Q: The target is a bacterial PIN domain-containing protein: MRLLLDTHILIWAGGDSERLPDRLRALIEDDQNELLFSPASLWEIAINQAQIRPDFRADPSMLRERLLQNGYVELPINGEHALAIAALPPIHKDPFDRMLIAQSKIEGVPLVTVDQTVLQYPGLMEF

The starting binder is a nanobody: QVQLQESGGGLVQPGGSLTLSCAASGYSISDYNVGWFRQAPGKENEGVAAISSDGGSTTYADSVKGRFTISRDNAKDTVYLRMNSLKPEDTAIYYCASVLTIPEENLYIGYWGQGTQVTVSS

Where do they meet?

A: Numbering each chain sequentially, the binder's CDR3 pairs backbone to backbone with the target strand from Leu111 to Thr113 and reaches Arg23 and Leu24. CDR2 covers target Leu124, Met125 and Phe127. These structures are computed, and every statement about binding is a prediction, not a measurement.

Q: What does mutating binder glutamate 105 to valine do?

A: Glu105 lies against target Pro21 and Arg23, hydrogen-bonding to the Arg23 backbone despite the like charge of nearby Asp22. Predicted affinity decreases sharply, and no reliable pose emerges. Losing the polar side chain probably costs more than relieving the repulsion gains.

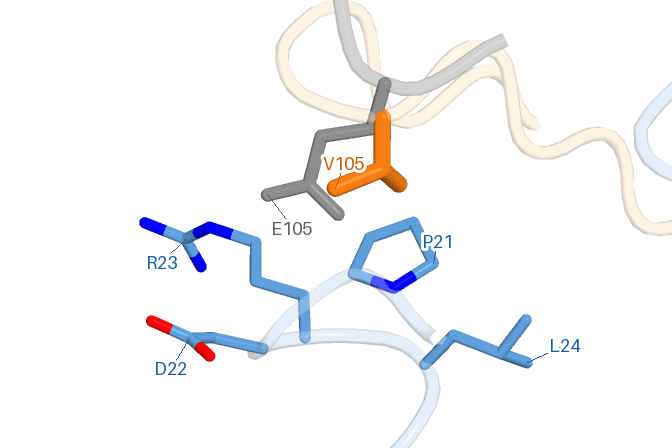
Glutamate 105 to valine near target Pro21 to Leu24, with the old side chain gray, the new orange and the target blue. The close-ups each come from a single predicted structure, whose polar contacts are dashed; the text goes by what most predictions agree on, which may be fewer bonds.

Q: And isoleucine 51 to phenylalanine, in CDR2?

A: Ile51 only grazes target Phe127. The variant is predicted to bind far more weakly, without a dependable pose. The ring may crowd the nanobody's own core.

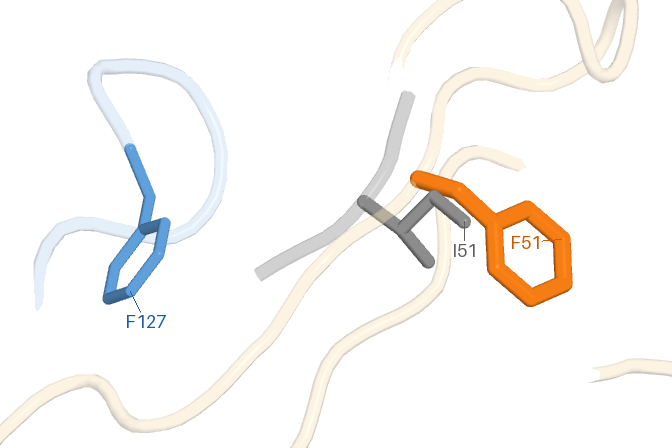
Isoleucine 51 to phenylalanine, with target Phe127.

Q: Serine 52 to aspartate?

A: Ser52 rests on target Phe127. Predicted affinity decreases. Aspartate keeps that contact, but binder Asn106 loses its hydrogen bond to the target's Val114 backbone. A charge may sit poorly against the aromatic ring.

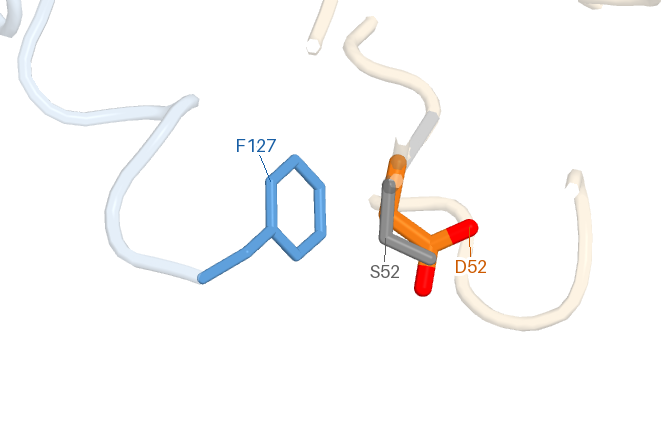
Serine 52 to aspartate, with target Phe127.

Q: What about isoleucine 51 to methionine with threonine 101 to isoleucine?

A: Ile51 skims the target, and Thr101 in CDR3 has no lasting contact. The pair is predicted to bind more tightly and becomes the parent. Met51 remains peripheral, while binder Ile101 and Tyr108 gain packing on target Leu119, and Tyr108 also reaches Val118. Covering this hydrophobic patch plausibly helps, though neither mutation is tested alone.

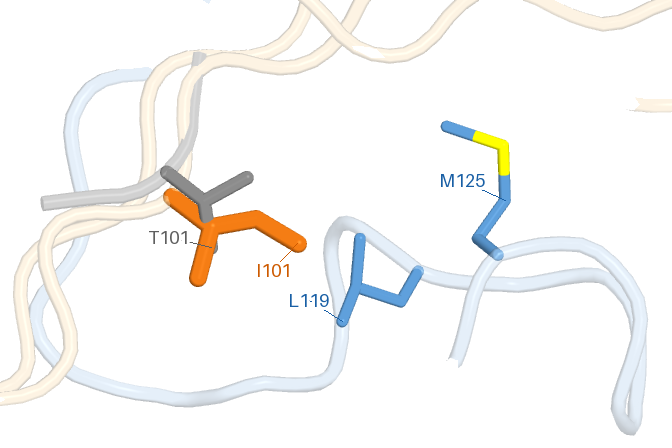
Threonine 101 to isoleucine, with target Leu119 and Met125.

Q: Leucine 107 to isoleucine with glycine 110 to valine?

A: Leu107 touches target Leu24, and Gly110 pairs with the Leu111 backbone. Predicted affinity decreases steeply, leaving the pose uncertain. Branching close to the backbone might disturb CDR3, but either mutation could be responsible.

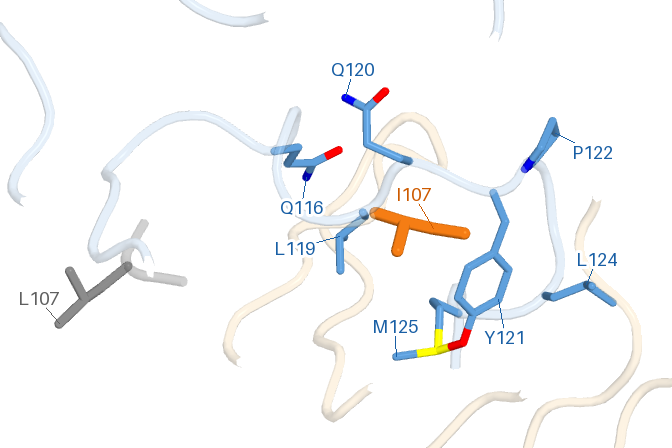
Leucine 107 to isoleucine, overlaid on the parent's pose, with target residues including Gln116, Leu119 and Met125.

Q: Glycine 35 to proline, in CDR1?

A: Gly35 just brushes target Met125. This variant is predicted to bind much more weakly. Proline makes no lasting contact, and although new contacts appear elsewhere, binder Ile101 leaves target Leu119 and binder Tyr108 leaves Thr113 and Asp115. Proline may distort the strand supporting the binding face.

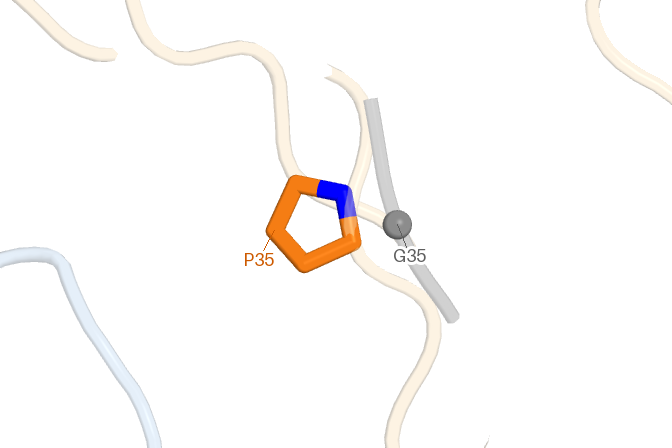
Glycine 35 to proline, with the parent overlaid on the variant's pose and no target residue close enough to draw.

Q: Threonine 59 to asparagine?

A: Thr59 in CDR2 hydrogen-bonds to the target's Leu124 backbone. Predicted affinity decreases. Asparagine keeps that bond, adds one to the Glu126 backbone and touches Leu124 and Phe127. However, binder contacts with target Pro89, Pro90 and Leu119 disappear, perhaps outweighing the local gains.

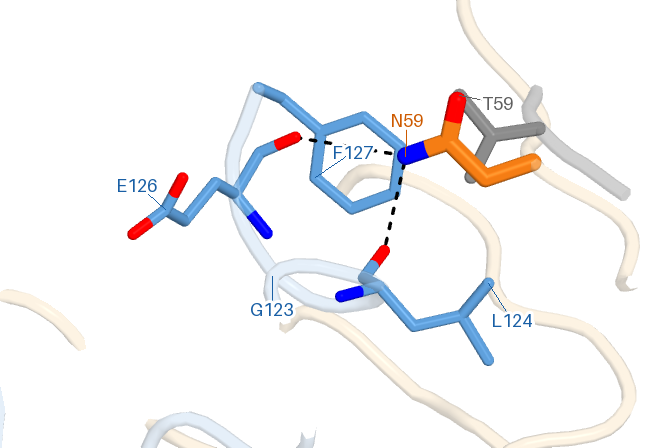
Threonine 59 to asparagine, with target Gly123, Leu124, Glu126 and Phe127.

Q: Alanine 50 to glutamate with serine 52 to proline?

A: Ala50 nestles against target Leu124, Met125 and Phe127, with Ser52 also on Phe127. The result is a large decrease in predicted affinity. Glu50 hardly reaches the target, Pro52 loses contact, and binder Ser57 leaves Phe127. A charge on this hydrophobic surface, a stiffened loop, or both could be responsible.

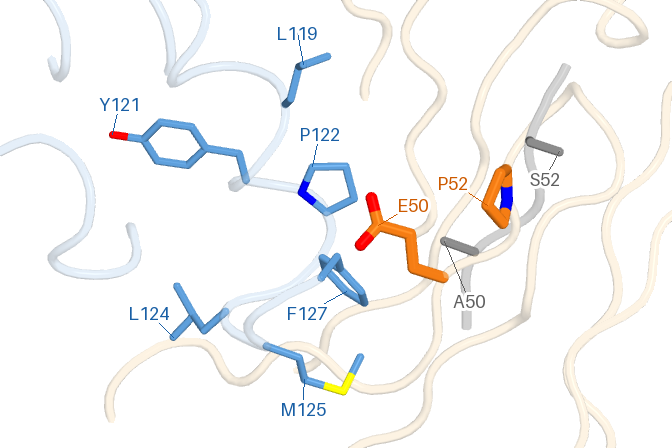
Alanine 50 to glutamate and serine 52 to proline, with target residues including Leu124, Met125 and Phe127.

Q: Valine 99 to leucine with isoleucine 109 to alanine?

A: In CDR3, Val99 contacts target Leu119 and Met125, and Ile109 contacts Val112. Binding is predicted to be far weaker, with no trustworthy pose. Leucine may fit badly where valine sits, or alanine may leave a gap.

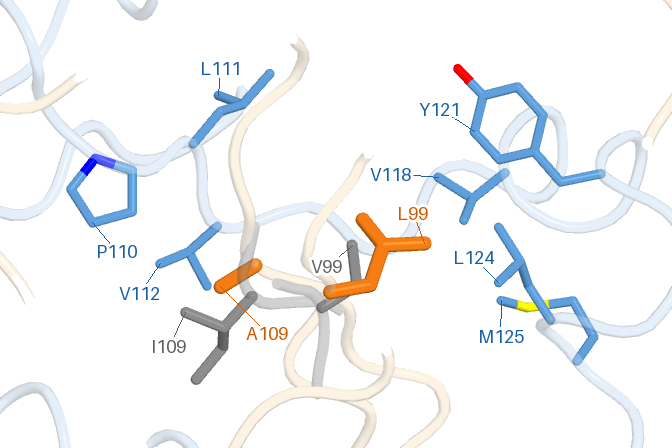
Valine 99 to leucine and isoleucine 109 to alanine, with target residues including Val112, Val118 and Met125.

Q: Glycine 110 to asparagine with tyrosine 111 to phenylalanine?

A: Gly110 bonds to the target's Leu111 backbone, and Tyr111 lies on target Pro110. Predicted affinity decreases greatly, and the pose is unresolved. A polar amide may suit these hydrophobic surroundings poorly, though the missing tyrosine hydroxyl could also matter.

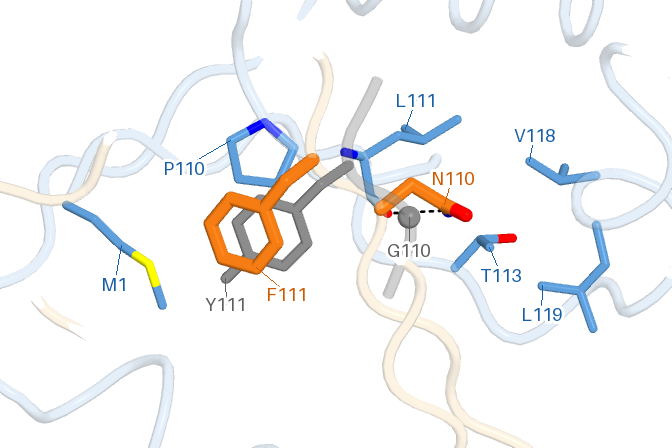
Glycine 110 to asparagine and tyrosine 111 to phenylalanine, with target residues including Pro110, Leu111 and Val118.

Q: Serine 52 to phenylalanine with valine 99 to glutamine?

A: Ser52 meets target Phe127, while Val99 meets Leu119 and Met125. The variant is predicted to bind much more weakly and finds no convincing pose. Both replacements are larger, and glutamine is polar, so crowding or lost hydrophobic contact could explain it.

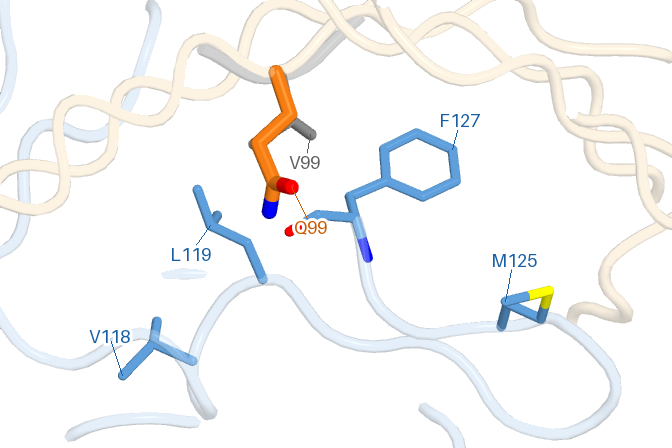
Valine 99 to glutamine, with target Val118, Leu119, Met125 and Phe127.

Q: Glycine 110 to phenylalanine?

A: Gly110 offers only its backbone to target Leu111. Predicted affinity increases, making this the parent. Phe110 preserves the pairing and packs against target Val118 and Pro122, apparently filling hydrophobic space that glycine leaves empty. Binder Glu105 also gains hydrogen bonds to the target's Asp22 and Leu24 backbone. Size alone therefore seems unlikely to explain the earlier losses with valine or asparagine here, each of which has a companion mutation.

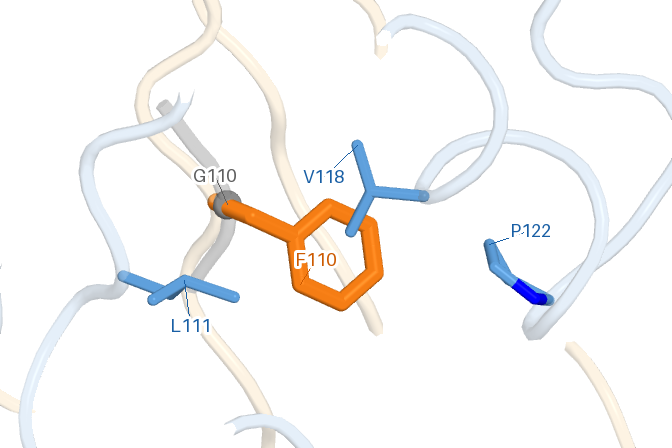
Glycine 110 to phenylalanine, with target Leu111, Val118 and Pro122.

Q: What does threonine 59 to asparagine do in this parent?

A: Here Thr59 simply leans on target Leu124. Predicted affinity is essentially unchanged. Asparagine again bonds to the Leu124 and Glu126 backbone and touches Phe127, this time without losses elsewhere. In neither parent do the added bonds bring a predicted gain.

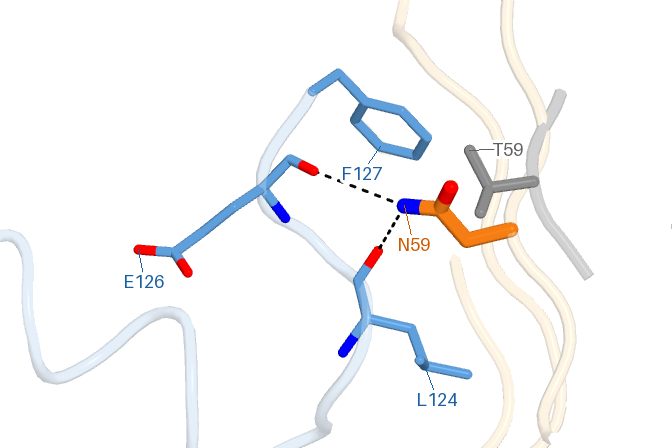
Threonine 59 to asparagine, with target Leu124, Glu126 and Phe127.

Q: Serine 57 to threonine?

A: Ser57 in CDR2 sits against target Phe127. Predicted affinity decreases sharply. Threonine still touches the ring, but binder Thr59, Ile101 and Trp112 lose contacts with target Leu124, Leu119 and Ser104, respectively. The extra bulk may nudge the whole binder.

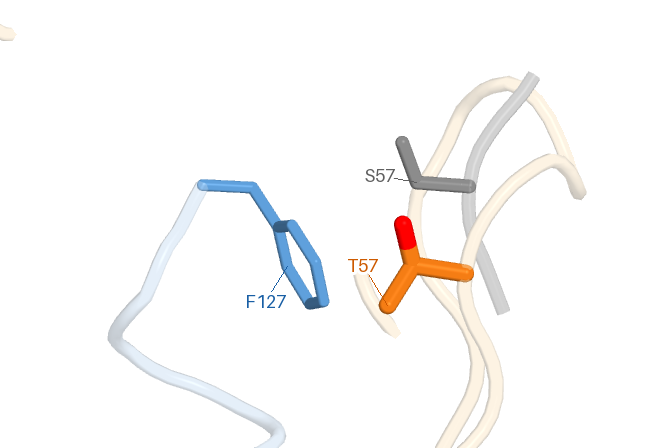
Serine 57 to threonine, with target Phe127.

Q: Serine 57 to asparagine with glutamate 105 to arginine?

A: Ser57 touches target Phe127, and Glu105 hydrogen-bonds to the backbone from Asp22 to Leu24. The pair is predicted to bind far more weakly, with no credible pose. Arginine cannot accept hydrogen bonds as glutamate does, and asparagine may crowd Phe127, but their effects cannot be separated.

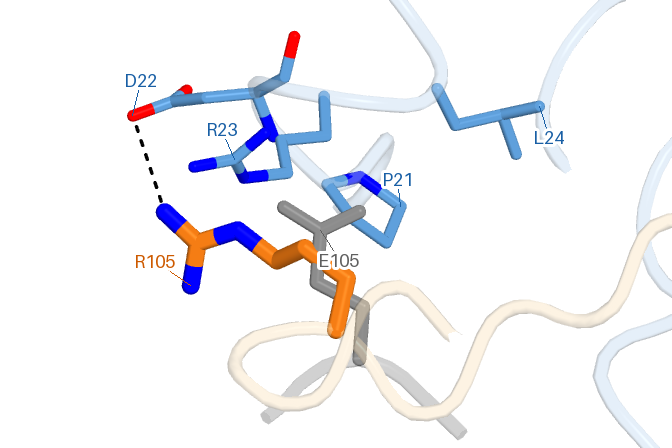
Glutamate 105 to arginine, with target Pro21 to Leu24.

Q: Asparagine 106 to valine?

A: Asn106 has only glancing contact with target Thr113 and Val114. Predicted affinity decreases heavily, and the pose becomes unreliable. Such light contacts do not explain this; asparagine may help shape the CDR3 turn.

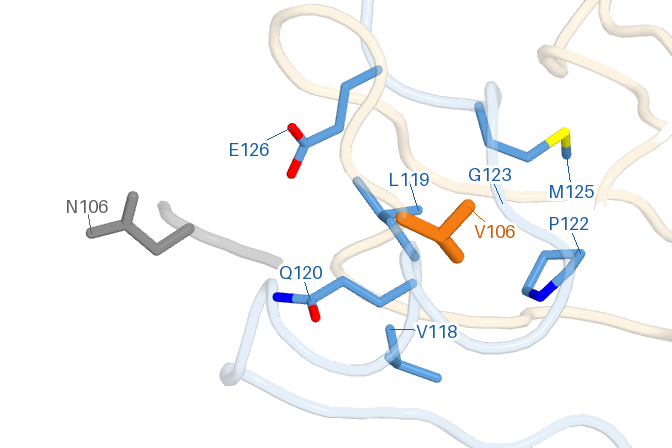
Asparagine 106 to valine, overlaid on the parent's pose, with target residues including Val118, Leu119 and Met125.

Q: Which design comes out best?

A: The one carrying Met51, Ile101 and Phe110: QVQLQESGGGLVQPGGSLTLSCAASGYSISDYNVGWFRQAPGKENEGVAAMSSDGGSTTYADSVKGRFTISRDNAKDTVYLRMNSLKPEDTAIYYCASVLIIPEENLYIFYWGQGTQVTVSS

It is predicted to bind far more tightly than the starting nanobody, with moderate confidence in the interface.

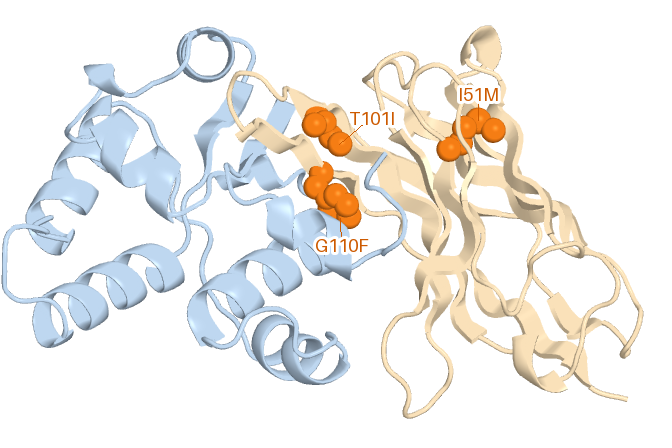
The whole final complex, with the target pale blue, the binder pale orange and side chains differing from the start as orange spheres.

Q: What does this target want from a binder?

A: The predictions favor a CDR3 that pairs with target Leu111 and Thr113 through the backbone at binder positions 110 and 108, surrounded by hydrophobic packing. Binder Phe110 covers target Val118 and Pro122, binder Val99, Ile101 and Tyr108 gather around Leu119, and binder Leu107 and Ile109 meet Val112. They also favor glutamate at binder position 105, facing the target's Asp22 to Leu24 backbone, asparagine at 106, and small, uncharged residues at 50, 52 and 57 against Phe127.

They argue against bulk or charge at those small CDR2 positions, phenylalanine at 51 and proline at 35, and give no reward for extra hydrogen bonds at 59.